The target is a PDZ domain-containing protein from Pseudomonadota, possibly just one domain of it: MSGSGGGGGGGGGAADWDISCDTLVIETQLTSPNAAVIAGIQVNDVLPVESRQMNGMTVVVVVHNGQVAGGLAAPQLQRLRECMNAGTDYEAKVLSKSNGQVRVSVRPVSL

The starting design is a 91-residue minibinder: NYYYDEKGLEKLLKEFKKLMKSLFKDLEKGEEKSKKIVKFLKKNFDPDAAQIMLLASLKLINAFAKGEKDLEKIYKELREELKRYYEEKKQ

A model of the two together, with the target as the first chain:
């Protein structure tokens, strides 16, 4: 009788699952952009996101014509690394290009 | 989880520069020196920051190979990228 607790319980659990790998979308700036490679990139281009072994490290990079355009490395991208390791493929849409910097939207590849 | 204030980050960047200079002075030991750099990065940085540093090291090697006289622009860009990364991580 004295159970004044909320009882309704569980709320919010479904909302927490909205960050599933197939719905993950992140806007970020490329790190260490390669000037020669990004010269051939245009706004709205859709570029592959790849996980590569480089010098014994796993890196996550955006690729253009087989060459690394720049890296994806920001604190909010830890989830991206987890999802890619679990098998989800991603692509990067170029949002802006200015002063040697490239900003992208990273999203799952449509099946 | 690695978090560094500005003084701590500068000490690590100074050590990174020493390792890069050592690599450039002895190309015959390039593979050995590169492995030491990767070990340093994996030990002192989380995976995302270590990736930033690794990609910067490849830019430095390429610039050195092309005879670039002043590598400080690349080190400055690296410092700015890492500061942005750690400022975002604080959020």
């Amino acid at each position: 009788m004295s159970g004044s607790g909320g009882g309704g319980g569980g709320g919010g659990g479904a909302a927490d699952w909205d960050i599933s790998c197939d719905t993950l979308v992140i806007e970020t700036q490329l790190t260490s952009p390669n000037a020669a490679v990004i010269a051939g990139i245009q706004v709205n281009d859709v570029l592959p996101v790849e996980s590569r072994q480089m010098n014994g490290m796993t890196v996550v990079v955006v690729v253009h014509n087989g060459q690394v355009a720049g890296g994806l490395a920001a604190p909010q991208l830890q989830r991206l690394r987890e999802c890619m390791n679990a098998g989800t493929d991603y692509e990067a849409k170029v949002l802006s290009k200015s002063n040697g910097q490239v900003r992208v939207s990273v999203r799952p590849v449509s099946l | 989880n690695y978090y560094y204030d500005e003084k701590g980050l500068e000490k690590l960047l100074k050590e990174f520069k020493k390792l890069m200079k050592s690599l450039f002075k002895d190309l015959e030991k390039g593979e050995e020196k590169s492995k030491k750099i990767v070990k340093f990065l994996k030990k002192n940085f989380d995976p995302d920051a270590a990736q930033i540093m690794l990609l910067a090291s490849l830019k430095l090697i390429n610039a050195f190979a092309k005879g670039e006289k002043d590598l400080e622009k690349i080190y400055k860009e690296l410092r700015e990228e890492l500061k942005r990364y750690y400022e975002e991580k604080k959020q």

The target site includes a hydrophobic patch around Met54 and Met57, accessible strand backbone at Val60 and Leu72, a helix bearing Arg81, and loops at Thr31–Pro33 and Ala74–Pro75. The binder meets it with helices 2, 3 and 4. All structures and binding changes here are computed, not measured. Each mutant is built on the parent sequence, the best design so far.

## Mutant 1

In p.Gln51Phe + p.Lys59Trp, the original glutamine hydrogen-bonds to target Arg81 and the Val60 and Leu72 backbone, the lysine to target Pro33's backbone. The pair is predicted to weaken binding greatly. No reliable pose emerges, perhaps because phenylalanine cannot supply those bonds.

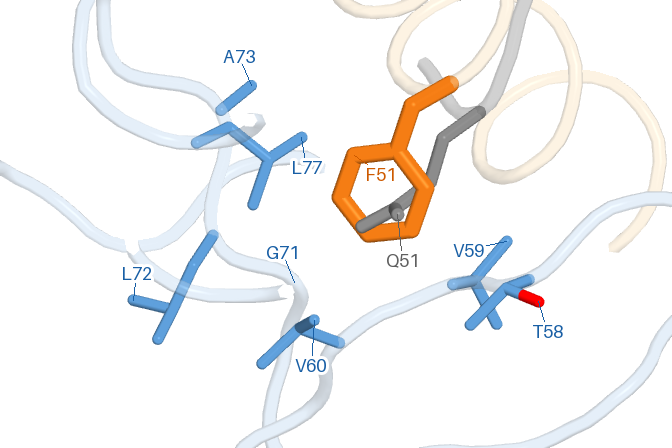
p.Gln51Phe near target Val60 and Leu72, with the old side chain gray, the new orange and target residues blue. These views use one predicted model apiece and draw its polar contacts as dashes; the discussion ignores those that don't recur across predictions.

## Mutant 2

p.Ala50Trp + p.Ile52Ser + p.Glu81Gln replaces residues that respectively graze target Met57, pack against target Thr31 and Ala73, and hydrogen-bond to target Ser32. Modelled binding seems far weaker than the parent's. The complex is uncertain; crowding or lost packing could be responsible.

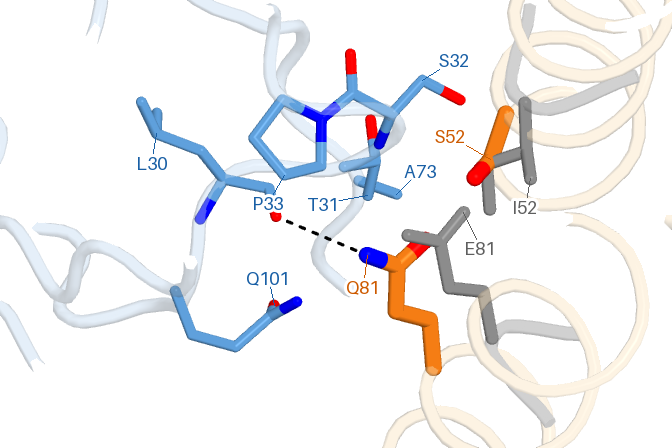
p.Glu81Gln + p.Ile52Ser near target Thr31, Ser32 and Ala73.

## Mutant 3

p.Gln51Asn + p.Leu55Glu shortens the hydrogen-bonding glutamine and replaces a leucine lying against target Met54. The predicted consequence is a large loss, with no dependable pose. Asparagine may not reach, and charge probably suits the methionine poorly.

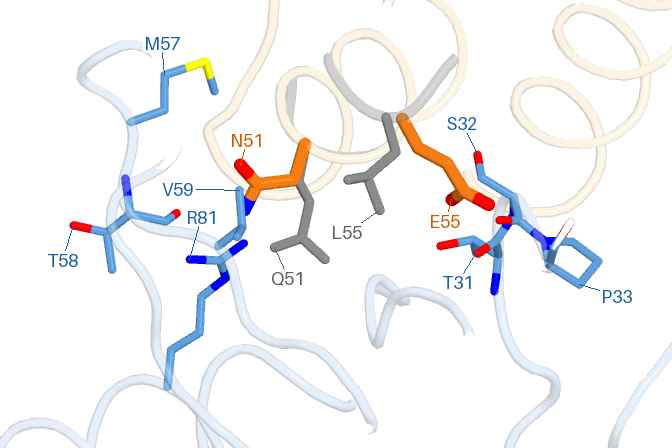
p.Gln51Asn + p.Leu55Glu overlaid on the parent's pose, near target Ser32, Val59 and Arg81.

## Mutant 4

p.Leu55Lys + p.Glu81Phe + p.Arg84Lys alters contacts with target Met54, Ser32 and, marginally, Gln29. Our screen predicts much weaker binding and cannot place the binder confidently. Buried charge and lost hydrogen bonds are plausible causes.

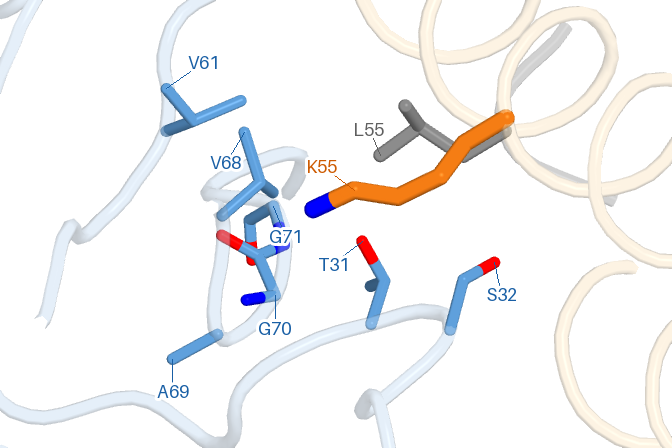
p.Leu55Lys overlaid on the parent's pose, near target Thr31, Val61 and Gly71.

## Mutant 5

p.Tyr3Asp + p.Glu88Ala changes a tyrosine without steady target contact and a glutamate resting on target Pro75. Predicted binding seems level with the parent, which stays. Alanine still touches the proline, suggesting the carboxylate is dispensable.

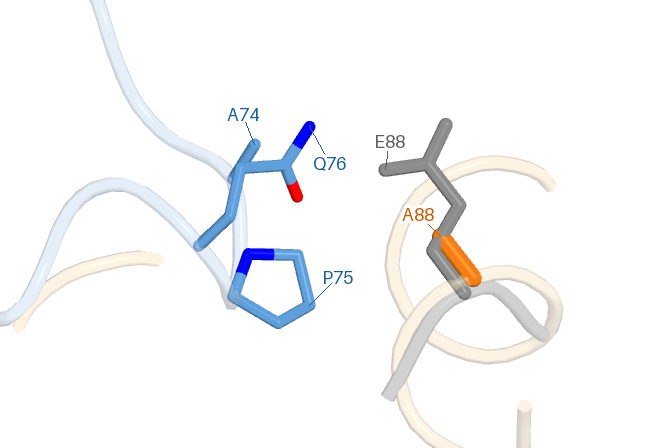
p.Glu88Ala beside target Pro75.

## Mutant 6

p.Ala50Met + p.Glu88Arg enlarges residues beside target Met57 and Pro75, respectively. The computed result is a large loss, without a trustworthy pose. Bulk at 50 or reversed charge at 88 might explain it.

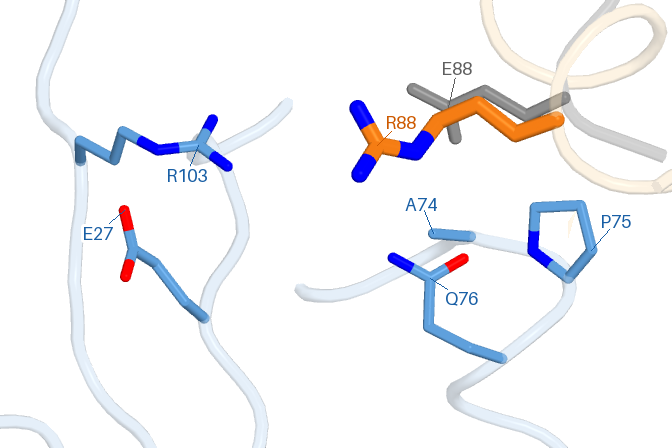
p.Glu88Arg overlaid on the parent's pose, near target Pro75 and Arg103.

## Mutant 7

p.Asp48Gln + p.Gln51Ser + p.Lys59Gln replaces the salt-bridge partner of target Arg81 and two residues that bond to target backbone. Binding is predicted to weaken sharply. No convincing complex forms, probably because several polar anchors change together.

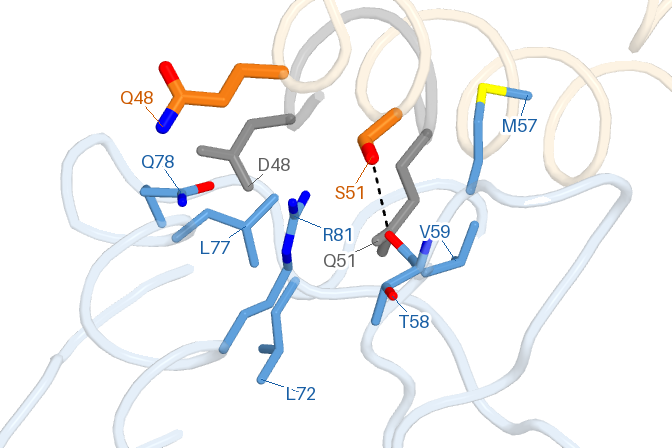
p.Gln51Ser + p.Asp48Gln near target Leu72 and Arg81.

## Mutant 8

In p.Leu58Val + p.Asn62Asp + p.Lys76Glu, only the leucine reaches the target, brushing its Met54 and Asn55. Modelled affinity seems about equal, so the parent stays. Valine still brushes target Met54, leaving the interface little changed.

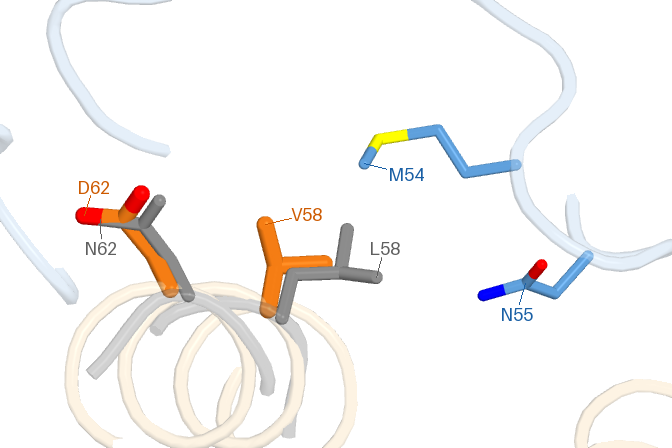
p.Leu58Val + p.Asn62Asp near target Met54 and Asn55.

## Mutant 9

p.Ser22Asp + p.Leu27Pro changes helix 1 and a loop, at positions lacking steady target contact. It makes essentially no predicted difference and is not kept. Neither new residue engages the target.

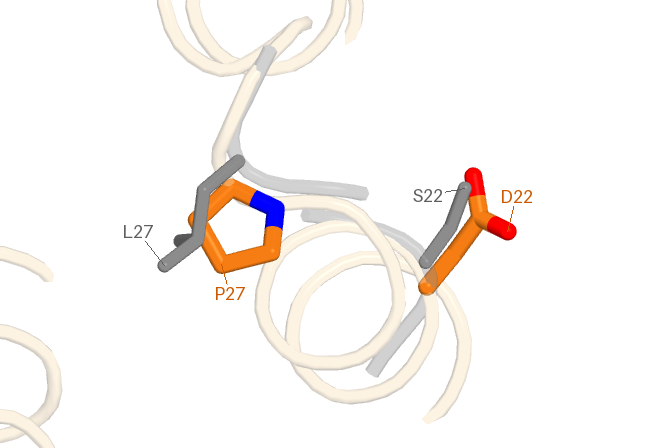
p.Ser22Asp + p.Leu27Pro, with no target residue close enough to draw.

## Mutant 10

p.Ala56Leu + p.Glu81Asn + p.Arg84Thr changes residues facing target Gln29, Thr31 and Ser32, only the glutamate closely. The screen predicts far weaker binding, with no reliable placement. Leucine may crowd that loop, or asparagine may bond poorly to it.

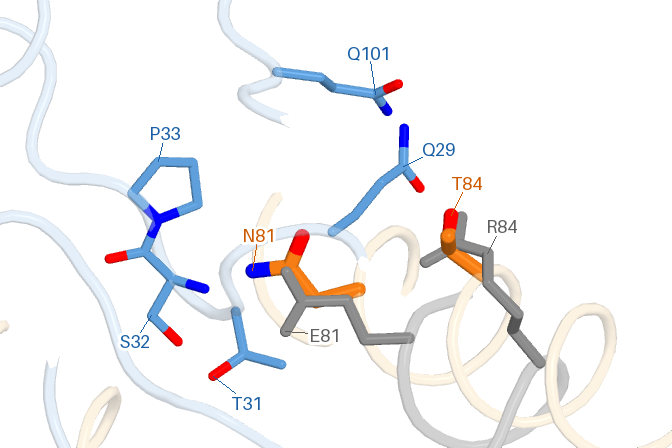
p.Glu81Asn + p.Arg84Thr near target Gln29, Thr31 and Ser32.

## Mutant 11

p.Leu54Val + p.Glu81Asp shortens a leucine touching target Met54, Asn55 and Met57, and the glutamate on target Thr31 and Ser32. Predicted binding seems stronger, and this becomes the parent sequence.

Valine retains only target Met57. Aspartate keeps target Thr31 and the Ser32 backbone bond but loses the serine's side chain. Binder Leu55 shifts from target Met54 to Val61, while binder Asp48 and Ala50 gain packing on target Leu77 and Met57. A subtle reseating may explain the gain.

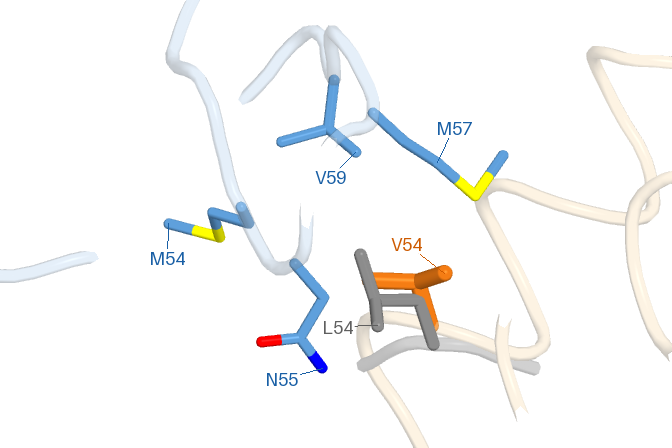
p.Leu54Val near target Met54, Asn55 and Met57.

## Mutant 12

p.Pro47Glu + p.Leu58Ile replaces a proline grazing target Met57 and Arg81, and a leucine now against target Met54. The modelled consequence is a gain, and both mutations carry forward.

Binder Glu47 forms a salt bridge with target Arg81 and a hydrogen bond to target Gln78, while isoleucine preserves the methionine contact. A second carboxylate beside the arginine is the likelier contributor, though it is not tested alone.

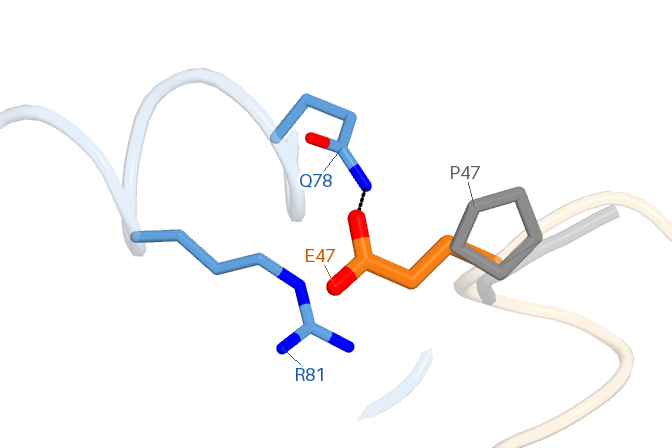
p.Pro47Glu beside target Gln78 and Arg81.

## Mutant 13

p.Asp81Glu + p.Lys89Leu changes the aspartate on target Thr31 and Ser32 and a lysine just reaching target Pro75. The pair is predicted to weaken binding greatly. Glutamate regains the serine side-chain bond and leucine meets the proline, but binder Glu47 and Asp48 lose their bonds to target Gln78. The longer acid may shift the binder at that distant site's expense.

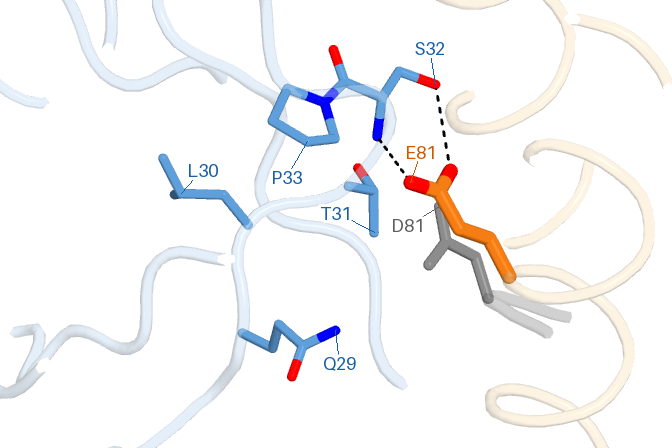
p.Asp81Glu near target Thr31 and Ser32.

## Mutant 14

p.Val38Ile + p.Val54Lys + p.Glu77Lys replaces two valines on target Met57 and a glutamate on target Pro33. Computed affinity seems far below the parent's. Ile38 lacks valine's contact with target Asn55, Lys77 leaves the proline, and Lys54 lies against target Met57 and Val59, where charge is probably costly.

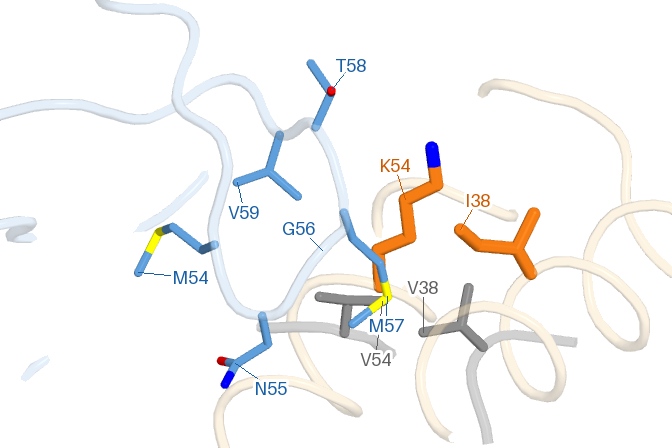
p.Val54Lys + p.Val38Ile near target Asn55, Met57 and Val59.

## Mutant 15

p.Val38Phe + p.Glu47Met changes the valine on target Asn55 and Met57 and the glutamate linking target Gln78 and Arg81. The predicted effect is a loss. Phenylalanine moves onto target Gly56 and Met57. Methionine still touches the arginine but makes neither polar interaction, a likely cost.

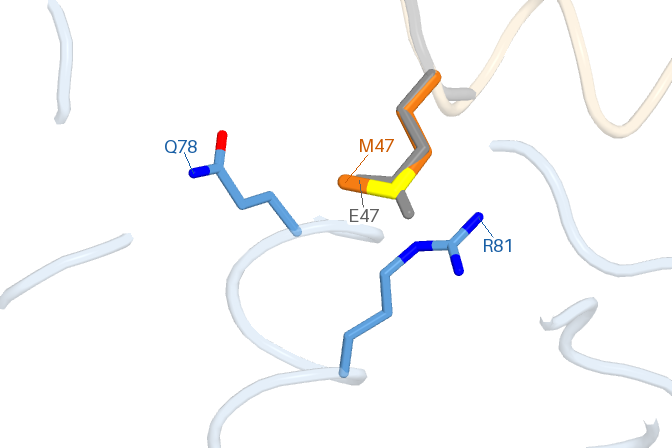
p.Glu47Met beside target Gln78 and Arg81.

## Mutant 16

p.Lys36Glu + p.Val54Leu + p.Lys89Leu changes a lysine without steady contact, the valine on target Met57 and the lysine skimming target Pro75. Our screen predicts stronger binding, making this the parent sequence.

Leu54 recovers target Met54 and Asn55, Leu89 rests on the proline, and Glu36 stays uninvolved. This packing may outweigh contacts lost by binder residues 50, 55 and 58. In hindsight, position 81 looks the likelier driver of mutants 11 and 13, although neither isolates it.

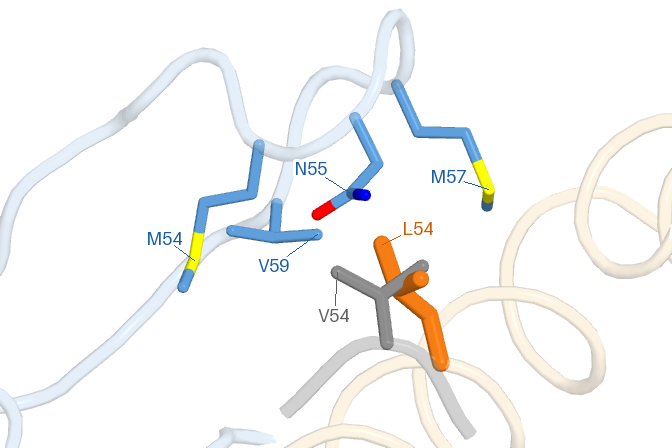
p.Val54Leu near target Met54, Asn55 and Met57.

## Mutant 17

p.Ser34Asn + p.Leu55Asn replaces a serine grazing target Asn55 and the leucine on target Met54. Modelled binding seems much weaker than the parent's. Position 34 keeps its faint contact, but binder Asn55 only skims the target, and both bonds to target Gln78 disappear. Lost hydrophobic packing probably unsettles helix 3.

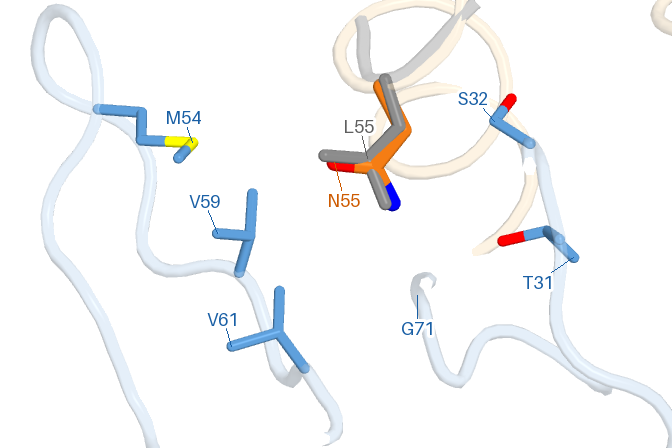
p.Leu55Asn near target Ser32, Met54 and Val59.

## Mutant 18

p.Val38Tyr + p.Asp48Val + p.Leu55Pro changes two residues on the target's methionine patch and the aspartate bonded to target Gln78 and Arg81. The computed consequence is a large loss. Val48 packs against target Ala73, Ala74 and Leu77 without a salt bridge, and Tyr38 retains only target Met57. Pro55 still touches target Met54 but may distort helix 3.

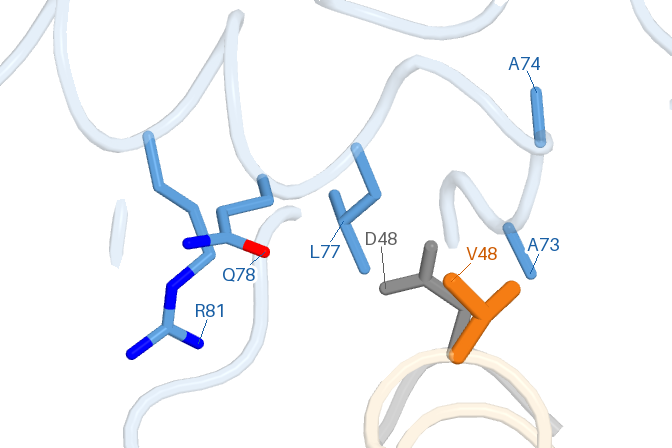
p.Asp48Val near target Leu77, Gln78 and Arg81.

## The resulting design

The best design is mutant 16, predicted to bind far better than the start and carrying p.Lys36Glu + p.Pro47Glu + p.Leu58Ile + p.Glu81Asp + p.Lys89Leu: NYYYDEKGLEKLLKEFKKLMKSLFKDLEKGEEKSKEIVKFLKKNFDEDAAQIMLLASIKLINAFAKGEKDLEKIYKELREDLKRYYEELKQ

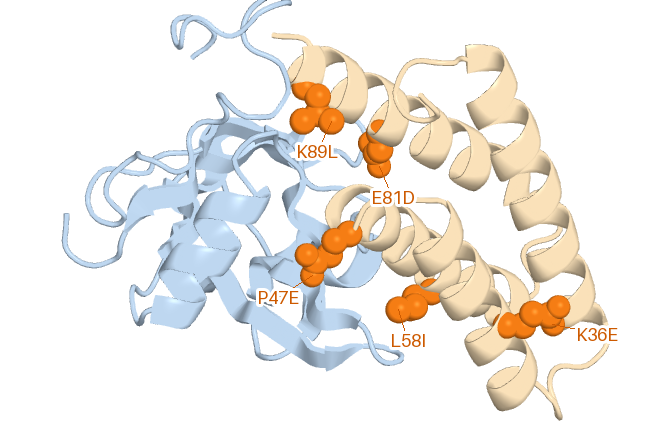
The final complex, with the target pale blue, the binder pale orange and side chains differing from the start as orange spheres.

## What this target wants

The predictions favor polar anchors beside a hydrophobic patch, though grouped mutations leave each position's role an inference. On binder helix 3, acids at 47 and 48 engage target Gln78 and Arg81, while Gln51 has the length and amide to reach the backbone of target Val60 and Leu72. Binder Val38, Leu54 and Leu55 cover the target's methionines with aliphatic side chains, and binder Lys42 and Lys59 bond to target loop backbone.

On helix 4, the models favor a short acid at 81 beside target Thr31 and accommodate leucine at 89 against target Pro75. They disfavor combinations that replace Gln51, remove the paired acids, put charge at 54, make 55 polar or proline, enlarge 38, 50 or 56, or place arginine at 88.